# Shaping a minibinder for the antirestriction protein ArdR

A loop tyrosine flanked by two aspartates marks the binding site on our target, the antirestriction protein ArdR from Gammaproteobacteria. The starting design is an 82-residue minibinder.

Target sequence: MTILKIAAKWRSEHPEHVAFGVVLIWNDKAYAWKNVLRNPEHEQPGAIAVDVDGHVFIAEGGNDYDGAKCWVAKN

Starting binder: GEEEEKLIEEIIALLKAYDPAQKFTAEDLKKLYKEDKEAFLRFVKRLLDRIADDLKNGDYVPEGSEAIYKRLKELYERLKAQ

Predicted complex (target, then binder):
Amino acid sequence: MTILKIAAKWRSEHPEHVAFGVVLIWNDKAYAWKNVLRNPEHEQPGAIAVDVDGHVFIAEGGNDYDGAKCWVAKN
Amino acid sequence: GEEEEKLIEEIIALLKAYDPAQKFTAEDLKKLYKEDKEAFLRFVKRLLDRIADDLKNGDYVPEGSEAIYKRLKELYERLKAQ
């Protein structure tokens, strides 16, 4: 299942969160939702965020213990 | 010691209860503690900060997350003080 389909599936299961925010994905599983894209240091490098418009961001930099340094747009 | 080991095991259980999709297994985390206690503490602190932020901002959280946060923070501070 694609990253966009994973995010859409999660939102379909959580109606309060369908219209905004970002779905966080790790190993092809949605694991969190944030009201706005923020705090890359809270996520492991390689975590994916998908917004309501299908923009994809990846947490980059840092390390697995301290978290990532930034969110980088990929599309 | 035995008390320290029990603290670590409970911390790991709480981490996995909050985020079962996280990269590290329980065995990975036990090994991390033995090899680099400071890195283990940084990893736990990062999740503590994430839980606190999730609760503050009304992000999606698993049921019971406030209790997980309070207990994890207590255990973290006890382990850090050793």

All structures and binding effects here come from computation, not experiment. Each step makes mutations in the template, meaning the best binder so far.

## Step 1: Phe24Lys and Arg46Ser

Please excuse the basic question, but what do Phe24Lys and Arg46Ser do to affinity?

Result: They are predicted to reduce it. In the template, loop residue Phe24 lies against target Asp64 and Tyr65, while Arg46 in helix 3 hydrogen-bonds to the target backbone at His42, Asp64 and Tyr65. The variant cannot be placed reliably, so its contacts are unknown and neither mutation can be singled out.

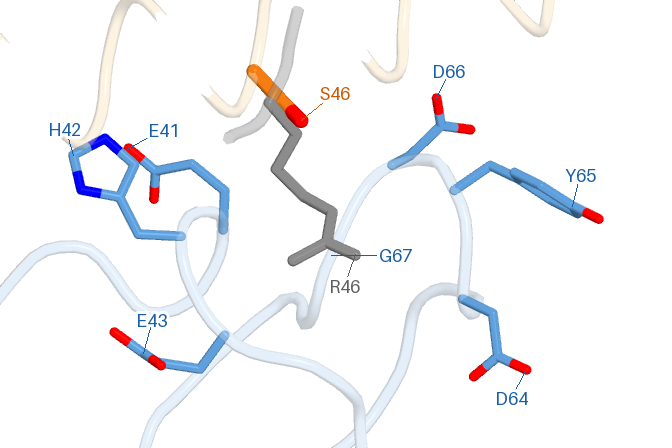
Arg46Ser, with the old side chain gray, the new one orange, and target Glu41, His42, Glu43, Asp64, Tyr65, Asp66 and Gly67 blue. Only one of the repeated predictions is pictured each time, with dashes for its possible hydrogen bonds; the description keeps to bonds found in a majority of the models.

## Step 2: Phe24Ser and Asn57Asp

Would Phe24Ser with Asn57Asp be considered affinity-maturing?

Result: No, predicted affinity erodes. The template's Asn57, in helix 3, meets target Asn35 and Arg38, but the variant's binding geometry is again uncertain. Both steps so far replace Phe24 with a polar residue, hinting that its ring matters beside target Tyr65.

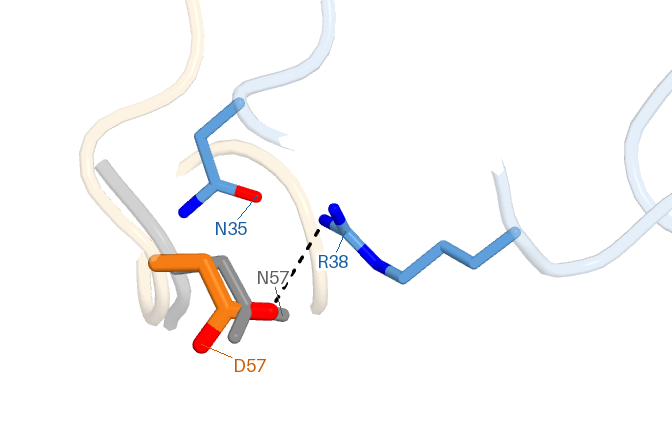
Asn57Asp beside target Asn35 and Arg38.

## Step 3: Lys23Tyr and Tyr60Ile

My supervisor asked me to check: is the Lys23Tyr, Tyr60Ile version a better binder than the template?

Result: No, they are predicted to be on par. Tyr23 keeps target Gln44 but gives up Trp26 and the salt bridge to Asp64. In another binder loop, Ile60 still rests on target Trp10, His17 and Trp33, losing His14 and the backbone hydrogen bond to Trp33. An aliphatic side chain may cover this aromatic patch adequately.

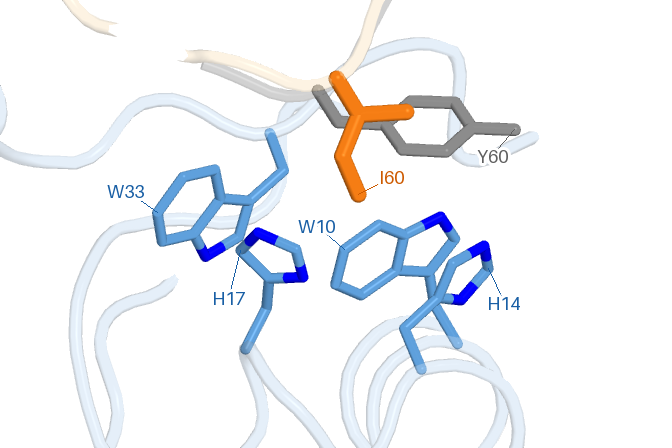
Tyr60Ile with target Trp10, His14, His17 and Trp33.

## Step 4: Ala21Val and Arg42His

Would Ala21Val and Arg42His disrupt binding?

Result: No, modelled binding looks undisturbed. Loop residue Val21 keeps target Tyr31 and adds packing and a backbone hydrogen bond with Trp26. In helix 3, His42 loses arginine's salt bridge to target Asp66. A gain may offset a loss, or both may be minor.

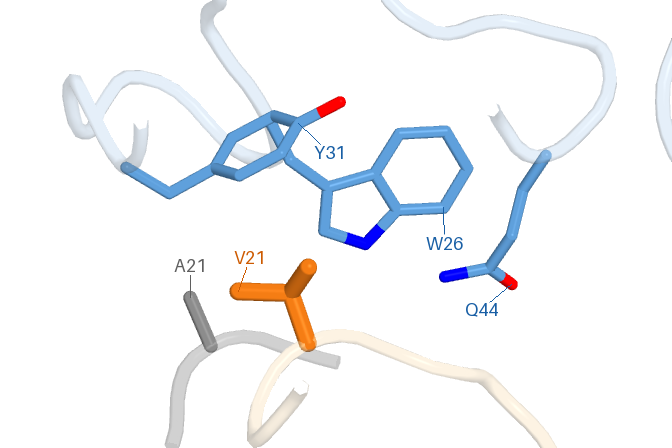
Ala21Val near target Trp26, Tyr31 and Gln44.

## Step 5: Arg42Lys and Arg46Ile

Would swapping the template for the Arg42Lys, Arg46Ile variant improve our hit?

Result: No, the prediction is a lateral change. Lys42 preserves the salt bridge to target Asp66. Ile46 still touches target His42 and Asp66 but cannot make arginine's side-chain hydrogen bonds, which therefore seem dispensable in this pairing.

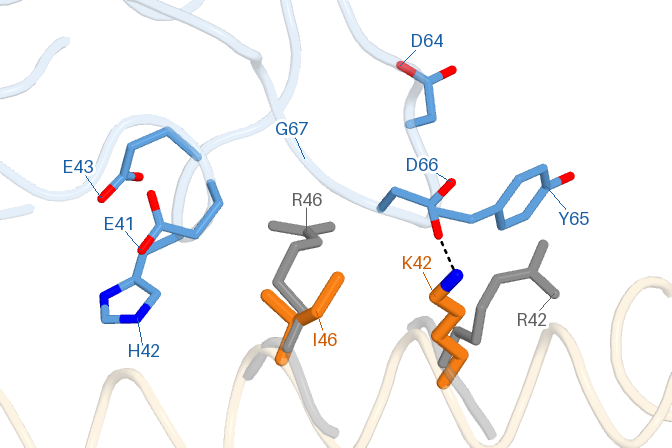
Arg46Ile and Arg42Lys with target Glu41, His42, Glu43 and Asp64 through Gly67.

## Step 6: Ala39Lys and Tyr60Glu

Is the Ala39Lys, Tyr60Glu variant worse at binding than the template?

Result: No, they are computed to be comparable. Lys39 in helix 3 touches target Tyr65, as alanine does. Glu60 keeps the backbone bond to target Trp33 and gains a hydrogen bond to His17, perhaps offsetting the lost His14 contact and the like charge of nearby target Glu16.

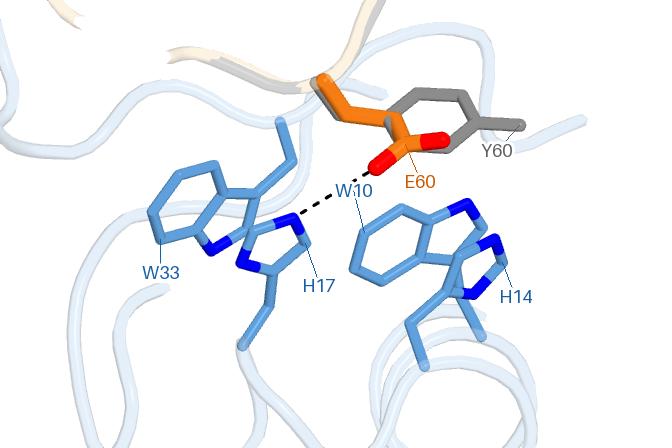
Tyr60Glu among target Trp10, His14, His17 and Trp33.

## Step 7: Asp19Asn and Lys23Pro

Forgive a simple question, but how do Asp19Asn and Lys23Pro affect affinity?

Result: They raise predicted affinity, and this variant becomes the template. Loop position 19 only grazes target Tyr31 either way. Pro23 sits against target Gln44 and Asp64 without lysine's salt bridge or Trp26 contact, and binder Arg46 now reaches target Gly67. Proline may stiffen the loop in a useful shape, though the two mutations are not tested apart.

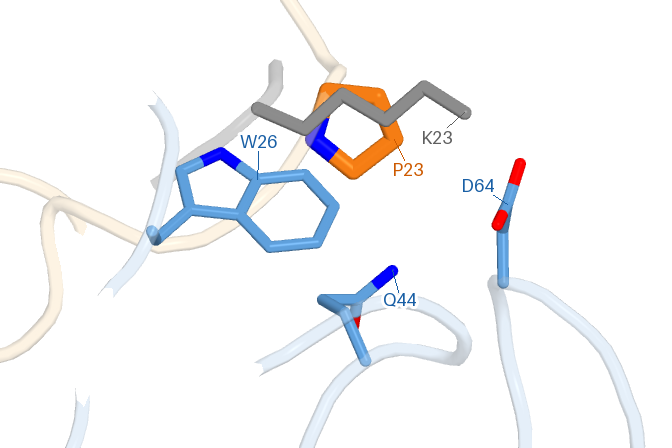
Lys23Pro beside target Trp26, Gln44 and Asp64.

## Step 8: Arg50Ser and Asp54Ser

Do Arg50Ser and Asp54Ser count as affinity maturation?

Result: No, computed affinity stays flat. Helix 3 loses the salt bridges from Arg50 to target Glu43 and from Asp54 to target Lys34. However, Ser50 hydrogen-bonds to that lysine, where arginine places a like charge nearby, and this relief may compensate.

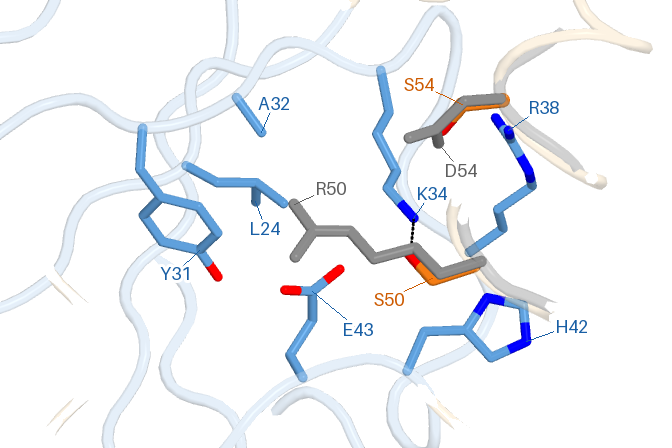
Arg50Ser and Asp54Ser with target Tyr31, Lys34, Arg38, His42 and Glu43.

## Step 9: Ala39Lys and Phe43Tyr

I would be grateful for a check: does the Ala39Lys, Phe43Tyr version bind better than the template?

Result: Yes, it is predicted to be the better binder, and both mutations carry forward. Ala39 has no stable target contact in the outgoing template, whereas Lys39 reaches target Tyr65. One helical turn away, Tyr43 keeps phenylalanine's contact with the same ring. A long lysine chain and an added hydroxyl may enclose it better. Ala39Lys brings no gain alongside Tyr60Glu in step 6, so the credit stays with the pair.

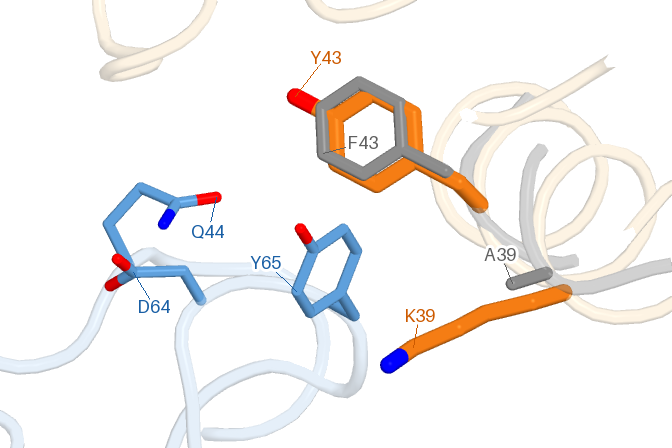
Phe43Tyr and Ala39Lys with target Gln44, Asp64 and Tyr65.

## Step 10: Lys31Arg and Asp49Ala

Would Lys31Arg and Asp49Ala interfere with binding?

Result: No, predicted binding is essentially unchanged. Position 31 in helix 2 makes no lasting target contact with either side chain, and position 49 in helix 3 merely brushes target His42 before and after. Both appear peripheral.

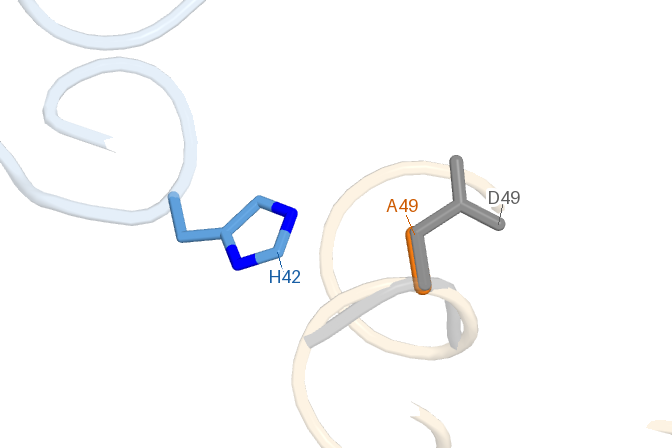
Asp49Ala near target His42.

## Step 11: Ala21Pro and Tyr60Phe

Would adopting Ala21Pro and Tyr60Phe improve our hit?

Result: No, it is a predicted setback. Phe60 keeps all of tyrosine's contacts. Pro21 adds target Gln44 to alanine's Trp26 and Tyr31, but binder Arg50 leaves target Tyr31 and binder Arg46 rearranges its hydrogen bonds. The binder may be sitting differently.

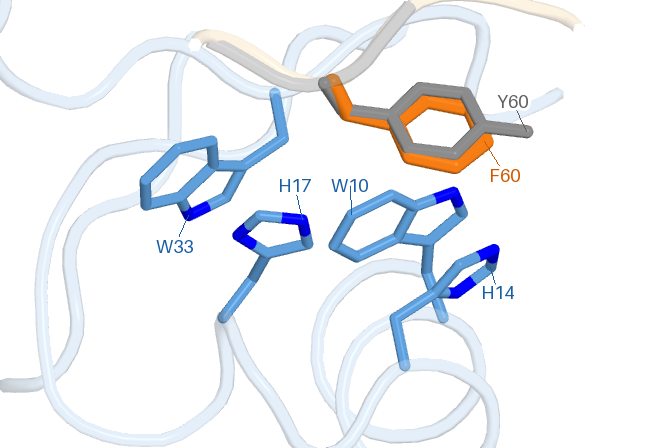
Tyr60Phe with target Trp10, His14, His17 and Trp33.

## Step 12: Glu9Asp and Tyr60Phe

Does the Glu9Asp, Tyr60Phe variant bind worse than the template?

Result: No, they are expected to be comparable. Position 9 in helix 1 stays outside the interface, and Phe60 again reproduces tyrosine's contacts. The hydroxyl seems unnecessary, which points to Ala21Pro as the likely problem in step 11.

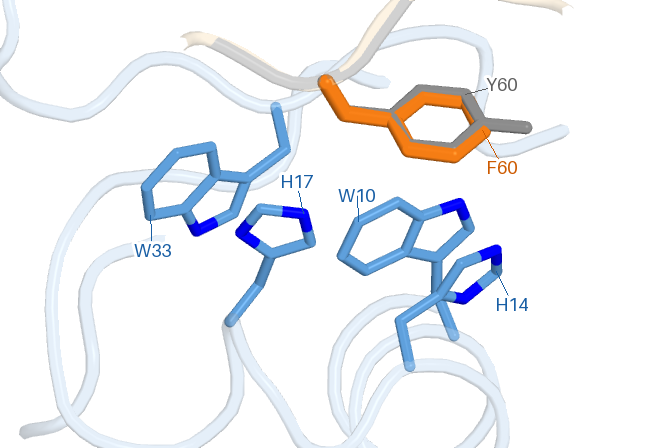
Tyr60Phe against target Trp10, His14, His17 and Trp33.

## Step 13: Arg50Lys and Asp59His

May I ask what Arg50Lys and Asp59His do to affinity?

Result: They are predicted to leave it alone. Lys50 retains the salt bridge to target Glu43. Loop residue His59 trades the salt bridge with target Arg38 for packing on Arg38 and Asn35 and further hydrogen bonding to Asn35. Binder Asn57 lets go of both, so the exchanges may roughly cancel.

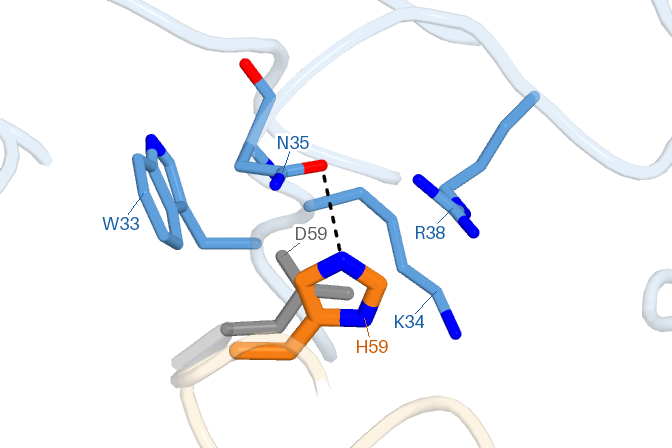
Asp59His beside target Trp33, Lys34, Asn35 and Arg38.

## Step 14: Ala21Pro and Asp49Ala

Is Ala21Pro with Asp49Ala an affinity-maturing change?

Result: No, it erodes modelled affinity. Pro21 again gains target Gln44 while binder Arg50 loses target Tyr31. Ala49 only skims target His42 and is tolerated in step 10, so proline is the probable cause. Since valine is accepted in step 4, backbone restriction is a likelier reason than size.

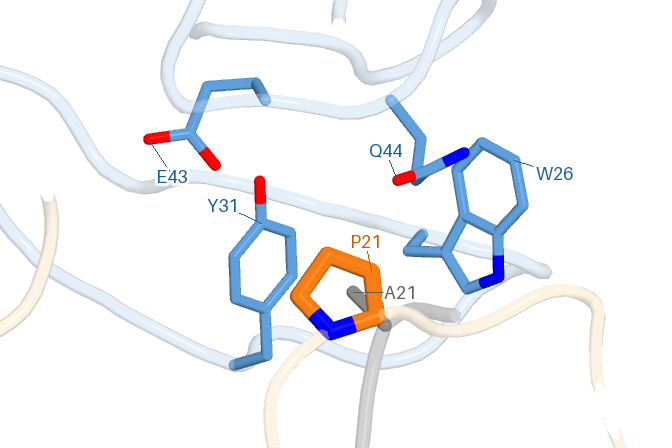
Ala21Pro with target Trp26, Tyr31, Glu43 and Gln44.

## Step 15: Ala21Ser and Leu32Phe

My supervisor would like to know: is the Ala21Ser, Leu32Phe version the better binder?

Result: No, it is predicted to be far poorer. Polar Ser21 keeps target Tyr31 but loses Trp26. Phe32 in helix 2 meets target Tyr65 as leucine does, yet binder Phe24 loses that ring and binder Pro23 loses target Asp64. Weaker nonpolar packing at 21, crowding at 32, or both could be responsible.

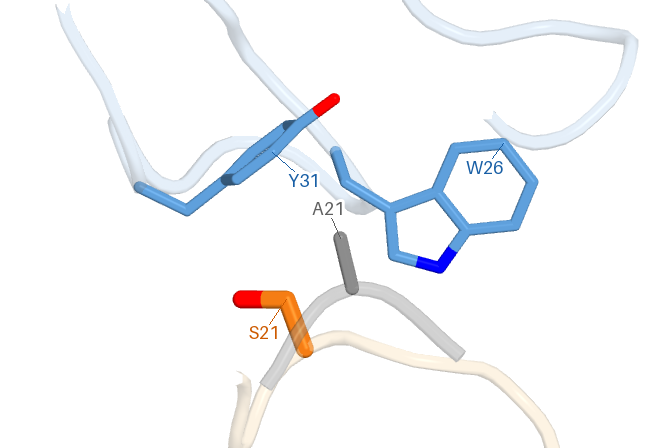
Ala21Ser near target Trp26 and Tyr31.

## Step 16: Pro23Ser and Arg46Glu

Would Pro23Ser and Arg46Glu disrupt binding?

Result: Yes, predicted binding is severely disrupted. The template's Arg46 hydrogen-bonds to target Gln44 and the backbone of Glu41, His42 and Tyr65. Glu46 holds no lasting contact, and binder Arg42 also loses its salt bridge to target Asp66. This acidic region plausibly repels glutamate. Ser23 gains a hydrogen bond to target Asp64, but a looser loop may share the blame.

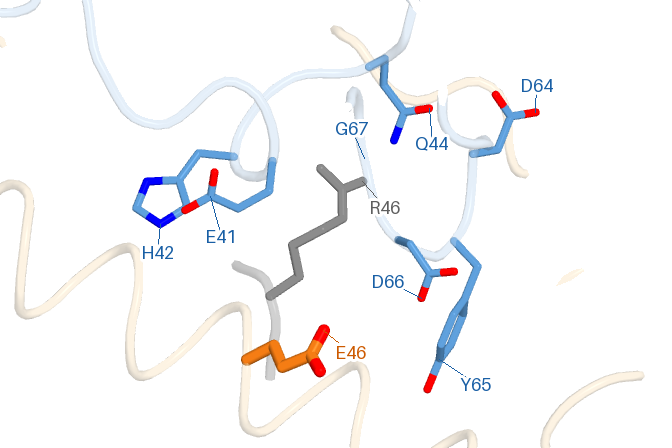
Arg46Glu with target Glu41, His42, Gln44 and Asp64 through Gly67.

## The resulting design

The best design comes from step 9 and carries Asp19Asn, Lys23Pro, Ala39Lys and Phe43Tyr. It is predicted to bind far better than the start, with a confidently modelled interface.

Final binder: GEEEEKLIEEIIALLKAYNPAQPFTAEDLKKLYKEDKEKFLRYVKRLLDRIADDLKNGDYVPEGSEAIYKRLKELYERLKAQ

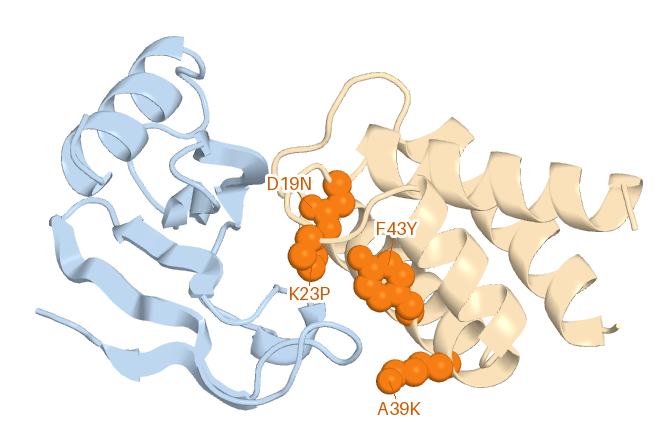
The final complex, with the target pale blue, the binder pale orange and side chains that differ from the start as orange spheres.

## What does ArdR want from a binder?

The predictions favor surrounding target Tyr65 with aromatic and long aliphatic side chains: binder Phe24, Leu32, Lys39 and Tyr43. In the nearby binder loop, they favor Pro23 paired with Asn19, and alanine or valine at 21 against target Trp26 and Tyr31.

Positive residues at binder 42 and 46 suit the acidic region around target Asp66, although histidine at 42 and isoleucine at 46 are tolerated in the pairs tried. Binder positions 50, 54 and 59 form polar contacts that appear exchangeable. Position 60 covers target Trp10, His17 and Trp33, and accepts tyrosine, phenylalanine, isoleucine or even glutamate.

The predictions argue most clearly against proline at binder 21. They also disfavor variants with a polar residue at 24 and, most severely, the pairs Ala21Ser with Leu32Phe and Pro23Ser with Arg46Glu.